# Antibody substitutions at the surface of DCG85_01220

The target is the putative regulatory protein DCG85_01220 from Eubacteriales: MSFLLHIGFNNFVNKDKIISILTPDSAPVKRMIASARESGKIIDATLGRKTKSVIVCENDSIVLAALTPETIAQRAEEMENG

The starting antibody Fv, numbered sequentially along each chain, is: VH: QVQLVESGGGVVQPGGSLRLSCAASGFTFSDYSMHWVRQVPGKGLEWVAIILWKENRKYYADSVQGRFTISRDNSKKTLFLRMNSLRAEDTAVYYCAKEAKDGNPFDYWGQGTLVTVSS VL: DIQMTQSPSTLSASVGDRVTITCRASQGVEDDLAWYQQKPGKAPKLLIYKASTLQSGVPSRFSGSGSGTEFTLTITSLQPEDFATYYCQQGLDEYTFGQGTKVEIK

In silico complex, binder last:
């Protein structure tokens, strides 16, 4: 079974290592992004587009994506259903 | 006022190489991501490559990955496409296209330059 | 790759007609959908972006709607200069164009 989830422009995350998929709008999430950027834990997969999802991974890496959490969830469901 | 002018097209044999140029004016070139888009005769449009305005990151369509290189010279306001290992299916009109400030869509296009790959 | 399918491929219409072109995506593209007009021998011209936002300088007879996987371009009163080929394009994940819809004079 594939566990690589496509998040745009041939960027992938390990579906099994995702803790949460968040919108970037709240103050706590914005502080988390700022902290992760300071410590070099940001992986920017937006291609310069507006960040729509903040993907929190098991290793404390933060992946920024230009897809909504709903789109990422739909893609994850497609992997399960074939 | 925004103007994009492509050049460098021509006839080339399979396996050959070409370098396309796109001269830009009427906007702050370094602030915008730039693209190449092609149109195969008798077919529709196909995106080829992007070079981002920040960090100069580059992405390619699968059909050209490993053979084409996009680049830019911000001081000369010029976009380039180096095409190596050309194939018959690369025959197309190649357009230079400007991305809008907040990404996609292609708000300005050049007139195009024809590349013909034939033996 | 996200495939974009337009319908119809060709459409015959008269000046003054209401014209509707549809575009379907193989996967959801949110609102990241643009429409272009192309006349023979010319580059494409942007009409609509973000599914429904009219590009500056484009006449108000053009409108776009839809989200996710189904999108529509409408011309409410076709004019002589509107006979052209129209393309949809998604930009959420790489960039993919529909195959085009040619609007011809009846």
């Amino acid at each position: 079974m594939s566990f690589l989830l496509h998040i745009g422009f041939n960027n992938f995350v390990n579906k099994d290592k995702i803790i949460s998929i968040l919108t970037p709008d709240s103050a706590p999430v914005k502080r988390m992004i700022a902290s992760a950027r300071e410590s070099g834990k940001i992986i920017d997969a937006t291609l310069g587009r507006k960040t729509k999802s903040v993907i929190v991974c098991e290793n404390d890496s933060i992946v920024l994506a230009a897809l909504t959490p709903e789109t990422i969830a739909q893609r994850a469901e497609e992997m399960e259903n074939g | 006022q925004v103007q994009l002018v492509e050049s460098g097209g021509g006839v080339v044999q399979p396996g050959g190489s070409l370098r396309l140029s796109c001269a830009a004016s009427g906007f702050t070139f370094s602030d915008y991501s730039m693209h190449w888009v092609r149109q195969v005769p008798g077919k529709g449009l196909e995106w080829v490559a992007i070079i981002l305005w920040k960090e100069n990151r580059k992405y390619y369509a699968d059909s050209v990955q490993g053979r084409f290189t996009i680049s830019r010279d911000n001081s000369k306001k010029t976009l380039f496409l180096r095409m190596n290992s050309l194939r018959a299916e690369d025959t197309a009109v190649y357009y230079c296209a400007k991305e809008a400030k907040d990404g996609n869509p292609f708000d300005y296009w050049g007139q195009g330059t024809l590349v013909t790959v034939s033996s | 790759d996200i495939q974009m399918t337009q319908s119809p491929s060709t459409l015959s219409a008269s000046v003054g007609d209401r014209v509707t072109i549809t575009c379907r995506a193989s996967q959801g593209v949110e609102d990241d959908l643009a429409w272009y007009q192309q006349k023979p021998g010319k580059a494409p011209k942007l009409l609509i972006y973000k599914a429904s936002t009219l590009q500056s300088g484009v006449p108000s007879r053009f409108s776009g709607s839809g989200s996710g996987t189904e999108f529509t371009l409408t011309i409410t009163s076709l004019q002589p200069e509107d006979f052209a080929t129209y393309y949809c394009q998604q930009g959420l994940d790489e960039y993919t164009f529909g195959q085009g819809t040619k609007v011809e004079i009846k």

The target site combines hydrophobic loop residues (Phe9, Leu47, Leu67) with basic ones (Arg49, Lys52, Arg75) and the polar His6, Thr68 and Thr71. Initially, the heavy chain rests against target Phe9 and Leu47, while the light chain supplies the salt bridges and hydrogen bonds. All structures and binding outcomes here are computed predictions, not measurements.

## Design 1

This design has serine in place of heavy-chain Gly103, glutamate in place of light-chain Asp32 and proline in place of light-chain Tyr95. Gly103 has no stable contact, Asp32 and Tyr95 both engage target Arg49, and Tyr95 also touches target Phe9.

Predicted binding is improved, and all three substitutions enter the working design. Glu32 pairs with target Lys52, while Pro95 leaves Arg49 but keeps Phe9, which heavy-chain Trp47 and Ile50 now also reach. Removing the tyrosine ring may let Phe9 settle deeper, although no substitution is tested alone.

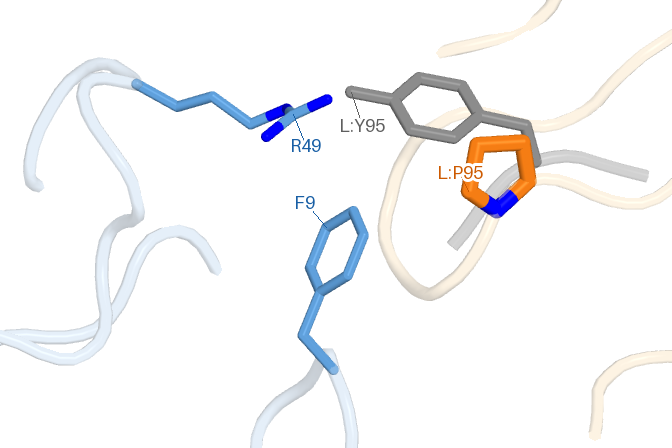
Proline (orange) in place of light-chain Tyr95 (gray), with target Phe9 and Arg49 (blue). The close-ups each come from a single predicted structure, whose polar contacts are dashed; a bond that most other predictions lack is treated as absent in the text.

## Design 2

Methionine stands in place of heavy-chain Leu52, with serine and glutamine in place of light-chain Leu92 and Asp93. On the target, Leu52 touches Leu47, Leu92 touches Leu67, and Asp93 engages His6, Gly8 and Arg75.

The design ranks far lower. Met52 keeps its contact, but Ser92 only grazes the target and Gln93 retains just a hydrogen bond to Arg75. Lost packing and charge pairing may both contribute.

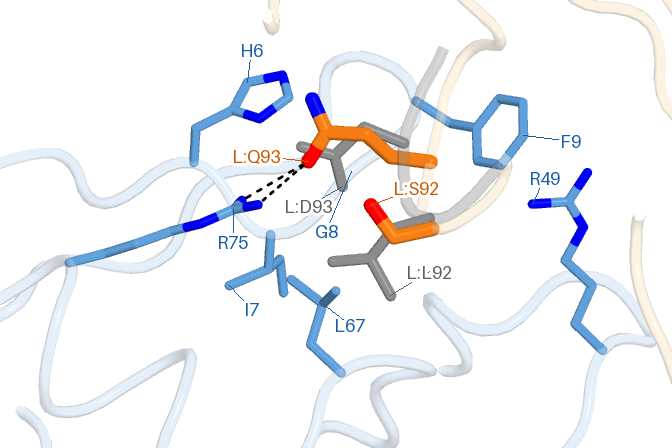
Serine and glutamine in place of light-chain Leu92 and Asp93, with target His6, Leu67 and Arg75.

## Design 3

Arginine is tried in place of heavy-chain Asn104, which lies against target Arg49. Predicted binding is essentially unchanged, and asparagine stays. Arginine preserves the packing but approaches the positive target Arg49 and Lys52, apparently at little cost.

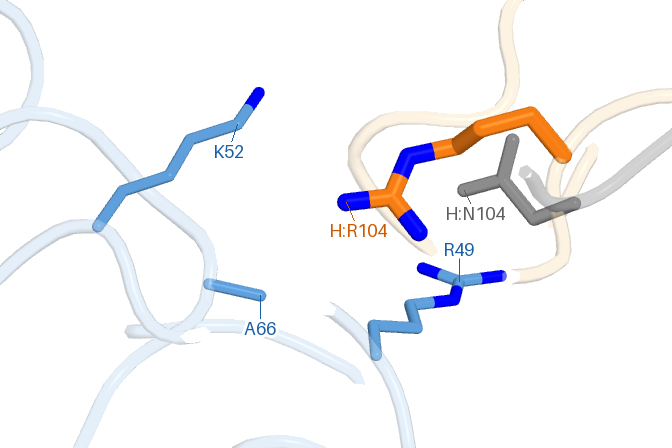
Arginine in place of heavy-chain Asn104, with target Arg49 and Lys52.

## Design 4

Leucine goes in place of light-chain Glu30, which forms a salt bridge with target Lys52 and hydrogen bonds with target Thr68 and Thr71. The calculation strongly disfavors it and yields no reliable binding orientation. Leucine's side chain can make none of these polar bonds, which suggests that they anchor the antibody.

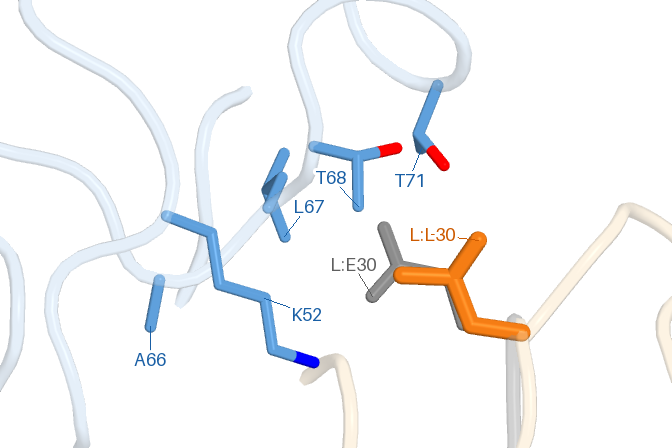
Leucine in place of light-chain Glu30, overlaid on the working design's pose, with target Lys52, Thr68 and Thr71.

## Design 5

Valine and tyrosine appear in place of heavy-chain Ile50 and Leu52, with leucine and tyrosine in place of light-chain Gln27 and Leu92. The original residues contact target Phe9, Leu47, Arg75 and Leu67, respectively.

Predicted binding is greatly reduced. Both tyrosines add hydrogen bonds, but Tyr92 bonds to target Thr68 while light-chain Glu30 ceases to, suggesting competition. Val50 also loses Phe9, and Leu27 cannot hydrogen-bond to Arg75 through its side chain.

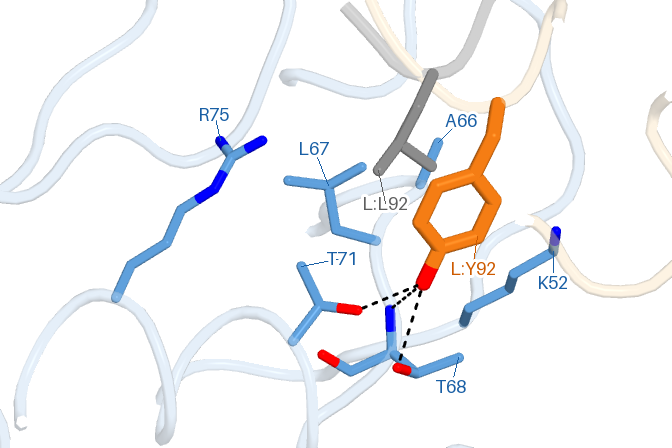
Tyrosine in place of light-chain Leu92, with target Leu67, Thr68 and Thr71.

## Design 6

Phenylalanine sits in place of heavy-chain Tyr59, which touches target Phe9 and Leu47. Valine, lysine and glutamine go in place of light-chain Glu30, Leu92 and Glu94, whose target partners include Lys52, Leu67 and Phe9, respectively.

The combination ranks far lower and cannot be placed with confidence. Losing Glu30 could be enough to explain this, as in design 4.

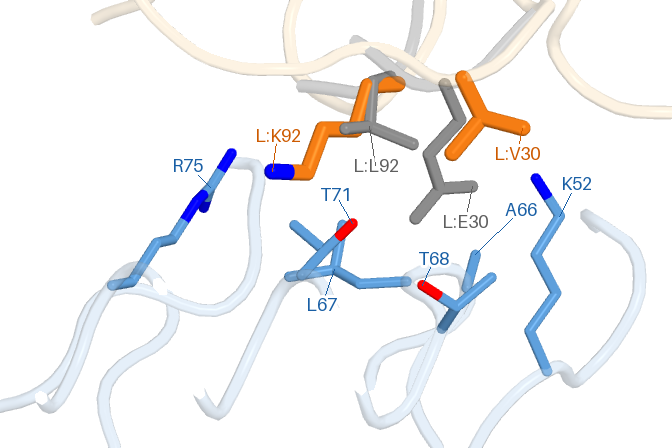
Valine and lysine in place of light-chain Glu30 and Leu92, overlaid on the working design's pose, with target Lys52 and Leu67.

## Design 7

Histidine is tested in place of light-chain Asp93, which hydrogen-bonds to target His6, touches Gly8 and pairs with Arg75. The substitution is expected to reduce affinity. Histidine touches more of the target but exchanges the salt bridge for a hydrogen bond, so charge may matter more here than added packing.

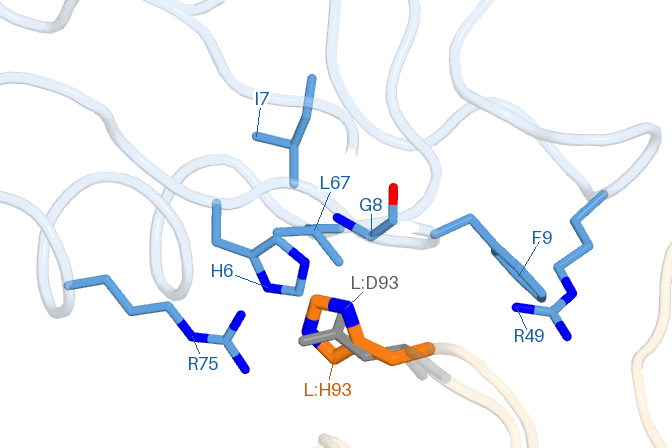
Histidine in place of light-chain Asp93, with target His6, Gly8 and Arg75.

## Design 8

Aspartate in place of heavy-chain Glu99 shortens a partner of target Arg49. Alanine, serine and aspartate go in place of light-chain Leu92, Asp93 and Glu94, which meet target Leu67, Arg75 and Phe9, respectively.

The calculation strongly disfavors the set. Asp99 keeps its salt bridge, but Ser93 has none, Ala92 scarcely reaches Leu67, and heavy-chain packing around Phe9 disappears. These losses probably add up.

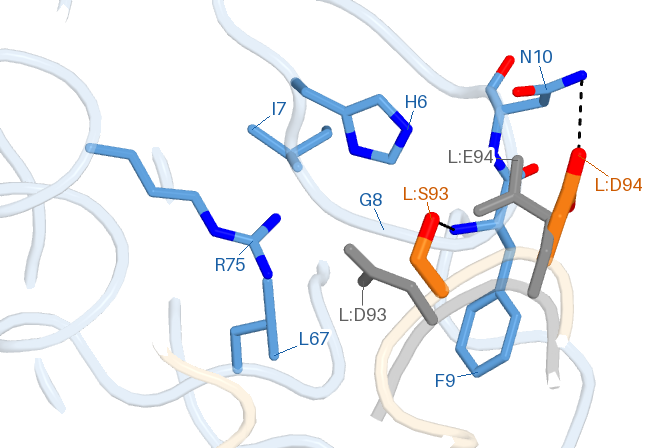
Serine and aspartate in place of light-chain Asp93 and Glu94, with target Phe9, Asn10 and Arg75.

## Design 9

Leucine stands in place of heavy-chain Arg57, which only brushes target Asp44 and Leu47. The design ranks about the same and is not adopted. Leucine finds no lasting contact, consistent with a peripheral position.

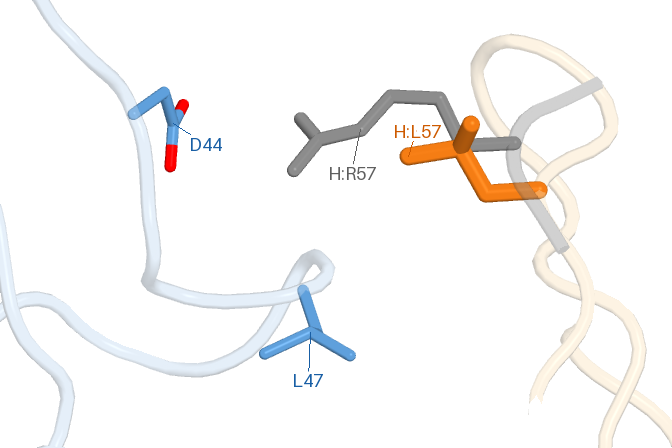
Leucine in place of heavy-chain Arg57, with target Asp44 and Leu47.

## Design 10

Aspartate and glycine go in place of heavy-chain Tyr59 and Glu99, with phenylalanine and threonine in place of light-chain Gly28 and Leu92. On the target, Tyr59 covers Phe9 and Leu47, Glu99 pairs with Arg49, Gly28 grazes Thr71, and Leu92 meets Leu67.

Predicted binding falls sharply, with no dependable pose. Removing hydrophobic packing and a salt bridge together is a plausible cause.

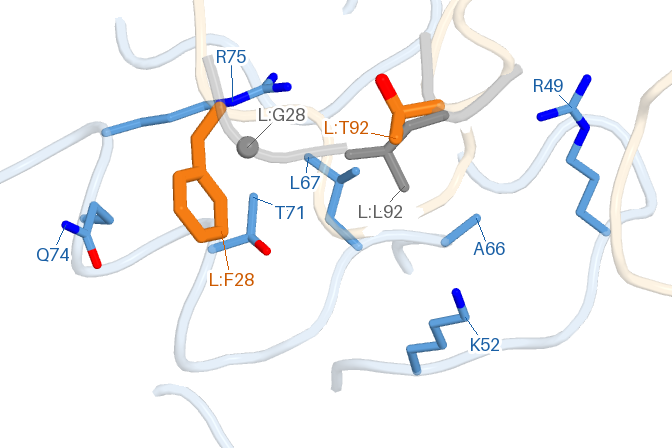
Phenylalanine and threonine in place of light-chain Gly28 and Leu92, with target Leu67 and Thr71.

## Design 11

Valine in place of heavy-chain Tyr59 accompanies serine, aspartate and serine in place of light-chain Gly28, Glu30 and Asp31. Tyr59 touches target Phe9 and Leu47, and Glu30 holds target Lys52, Thr68 and Thr71; the other two make only marginal contact.

This design ranks far lower. Val59 loses Leu47, and Asp30 keeps Lys52 but loses both threonines, suggesting that position 30 needs reach as well as charge.

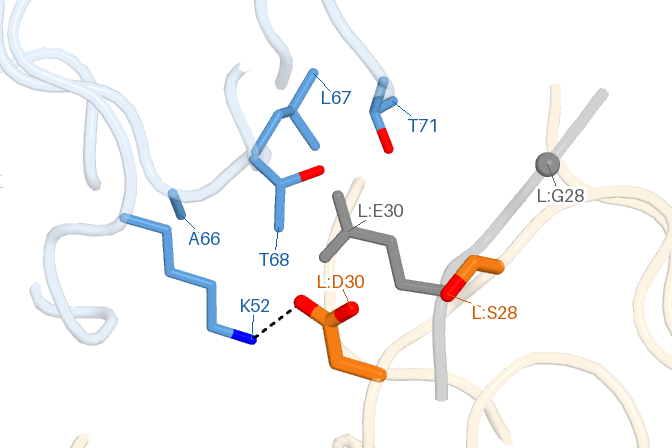
Serine and aspartate in place of light-chain Gly28 and Glu30, with target Lys52, Thr68 and Thr71.

## Design 12

Lysines appear in place of heavy-chain Arg57 and Tyr59, both near target Leu47. Serine and proline go in place of light-chain Asp93, the partner of target Arg75, and Glu94, which bonds to the target backbone at Phe9 and Asn10.

A large loss of affinity is expected, and no clear pose emerges. Changes at Tyr59 and Asp93 are plausible causes, though neither is isolated here.

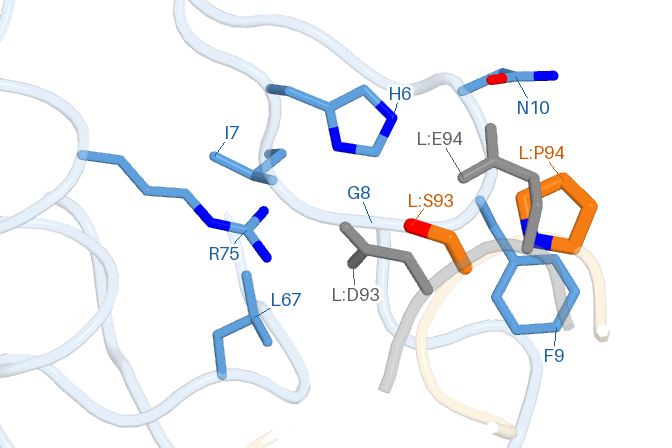
Serine and proline in place of light-chain Asp93 and Glu94, with target Phe9, Asn10 and Arg75.

## Design 13

Glutamate is tried in place of heavy-chain Ile50, which rests against target Phe9. Predicted binding is greatly reduced, despite a new salt bridge with target Arg49. Placing a charge in these hydrophobic surroundings probably costs more than the pairing returns.

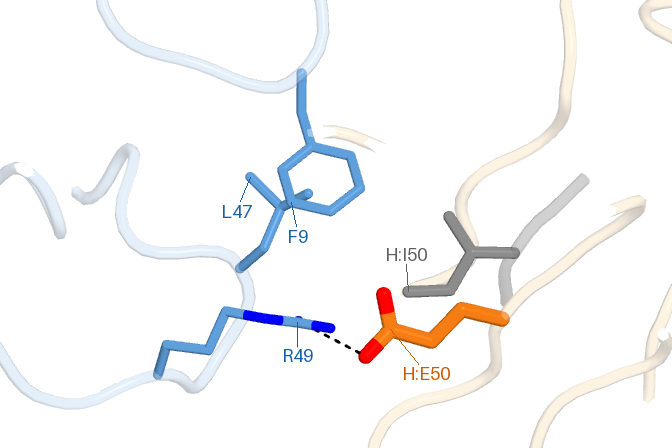
Glutamate in place of heavy-chain Ile50, with target Phe9, Leu47 and Arg49.

## Design 14

Leucine and asparagine stand in place of heavy-chain Ile50 and Tyr59, both touching target Phe9. Serine and aspartate go in place of light-chain Gly28 and Glu30, which respectively graze and hydrogen-bond to target Thr71.

The calculation strongly disfavors this design and leaves its orientation unresolved. As in design 11, shortening Glu30 and removing the Tyr59 ring may be responsible.

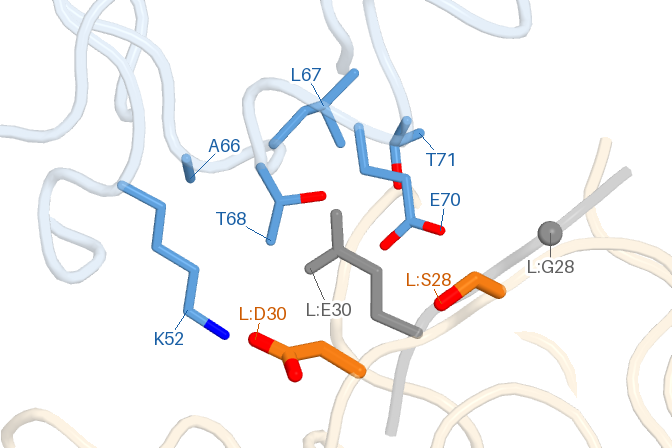
Serine and aspartate in place of light-chain Gly28 and Glu30, with target Lys52, Thr68 and Thr71.

## Design 15

Valine, lysine and arginine go in place of heavy-chain Leu52, Arg57 and Asn104, with serine in place of light-chain Glu94. The first two border target Leu47, Asn104 touches target Arg49, and Glu94 bonds to the target backbone.

Predicted binding is about the same, so the working design stands. Val52 retains Leu47, and Lys57 bonds to the backbone of target Asp44. Ser94 still touches target Phe9 but lacks the backbone hydrogen bonds, which therefore seem dispensable.

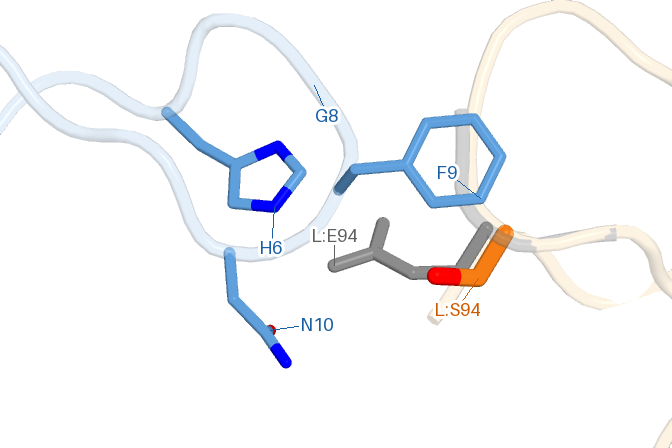
Serine in place of light-chain Glu94, with target Phe9 and Asn10.

## Design 16

Phenylalanine is tested in place of light-chain Glu94, which lies against target Phe9 and bonds to the backbone of Phe9 and Asn10. The substitution is expected to enhance affinity and joins the working design.

The ring spans target Phe9 and Leu47, while heavy-chain Trp47, Ile50 and Tyr59 lose contact with Phe9. An aromatic side chain apparently suits this hydrophobic patch better than a carboxylate.

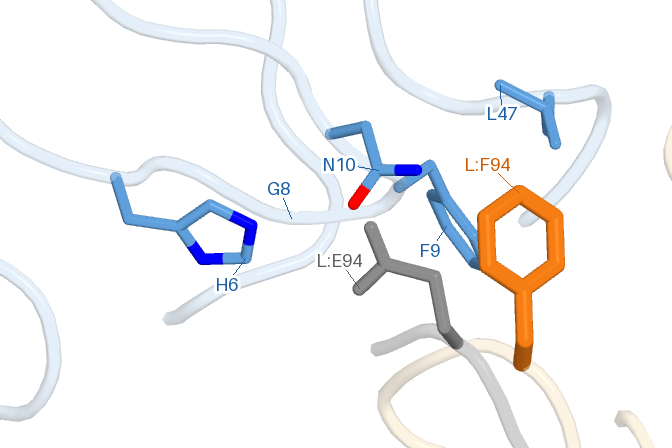
Phenylalanine in place of light-chain Glu94, with target Phe9 and Leu47.

## Design 17

Tyrosine, threonine, glycine and asparagine go in place of light-chain Glu30, Asp31, Glu32 and Phe94. Both glutamates pair with target Lys52, Asp31 skims it, and Phe94 covers target Phe9 and Leu47.

The design ranks far lower, without a trustworthy pose. Stripping the acids around Lys52 probably contributes, as may losing the Phe94 ring.

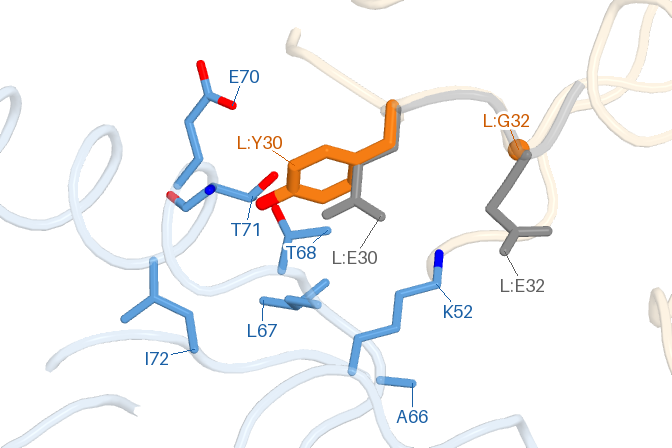
Tyrosine and glycine in place of light-chain Glu30 and Glu32, overlaid on the working design's pose, with target Lys52 and Thr68.

## Design 18

Aspartate, lysine, glutamine and tyrosine stand in place of heavy-chain Ser33, Trp53, Lys58 and Asn104. Only Asn104 has a steady target contact, packing against and hydrogen-bonding to Arg49.

The calculation favors the design, and all four substitutions are kept. Asp33 forms a salt bridge with target Arg49, while the others make no stable contact. That pairing may explain the gain, but it is not tested separately.

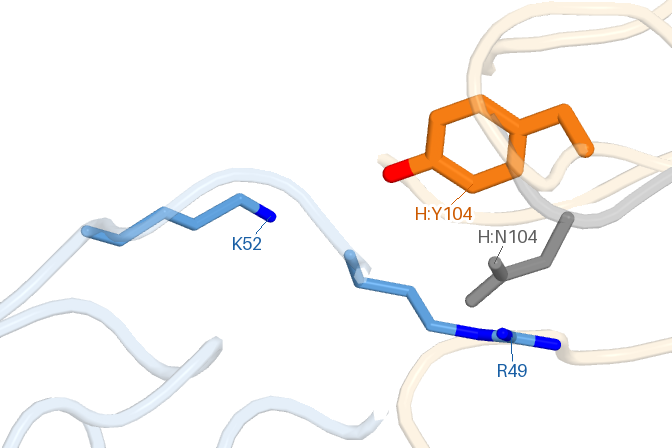
Tyrosine in place of heavy-chain Asn104, with target Arg49 and Lys52.

## The resulting antibody and the target's preferences

Design 18, which inherits the substitutions of designs 1 and 16, is the best overall and ranks far higher than the start: VH: QVQLVESGGGVVQPGGSLRLSCAASGFTFSDYDMHWVRQVPGKGLEWVAIILKKENRQYYADSVQGRFTISRDNSKKTLFLRMNSLRAEDTAVYYCAKEAKDSYPFDYWGQGTLVTVSS VL: DIQMTQSPSTLSASVGDRVTITCRASQGVEDELAWYQQKPGKAPKLLIYKASTLQSGVPSRFSGSGSGTEFTLTITSLQPEDFATYYCQQGLDFPTFGQGTKVEIK

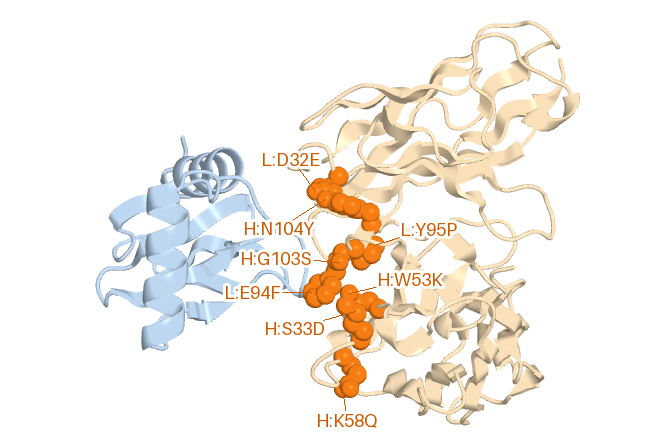
The final complex, with the target pale blue, the antibody pale orange and side chains that differ from the start as orange spheres.

The predictions favor acids facing the target's basic residues. Light-chain Glu30 has the strongest support, reaching target Lys52, Thr68 and Thr71. Light-chain Glu32 also pairs with Lys52, and heavy-chain Asp33 and Glu99 pair with target Arg49. Aspartate is preferred at light-chain position 93, although the final model sets it against target Gly8 and Phe9 instead of Arg75.

The target's hydrophobic residues call for nonpolar or aromatic partners: light-chain Phe94 on Phe9 and Leu47, heavy-chain Leu52 and Tyr59 on Leu47, and light-chain Leu92 on Leu67. Of these four, only Phe94 is tested alone.

The predictions disfavor shortening or neutralizing light-chain Glu30, removing the charge of light-chain Asp93, and putting an acid at heavy-chain position 50. Every combination that alters light-chain Leu92 or heavy-chain Tyr59 also ranks far lower, even when it gains contacts elsewhere.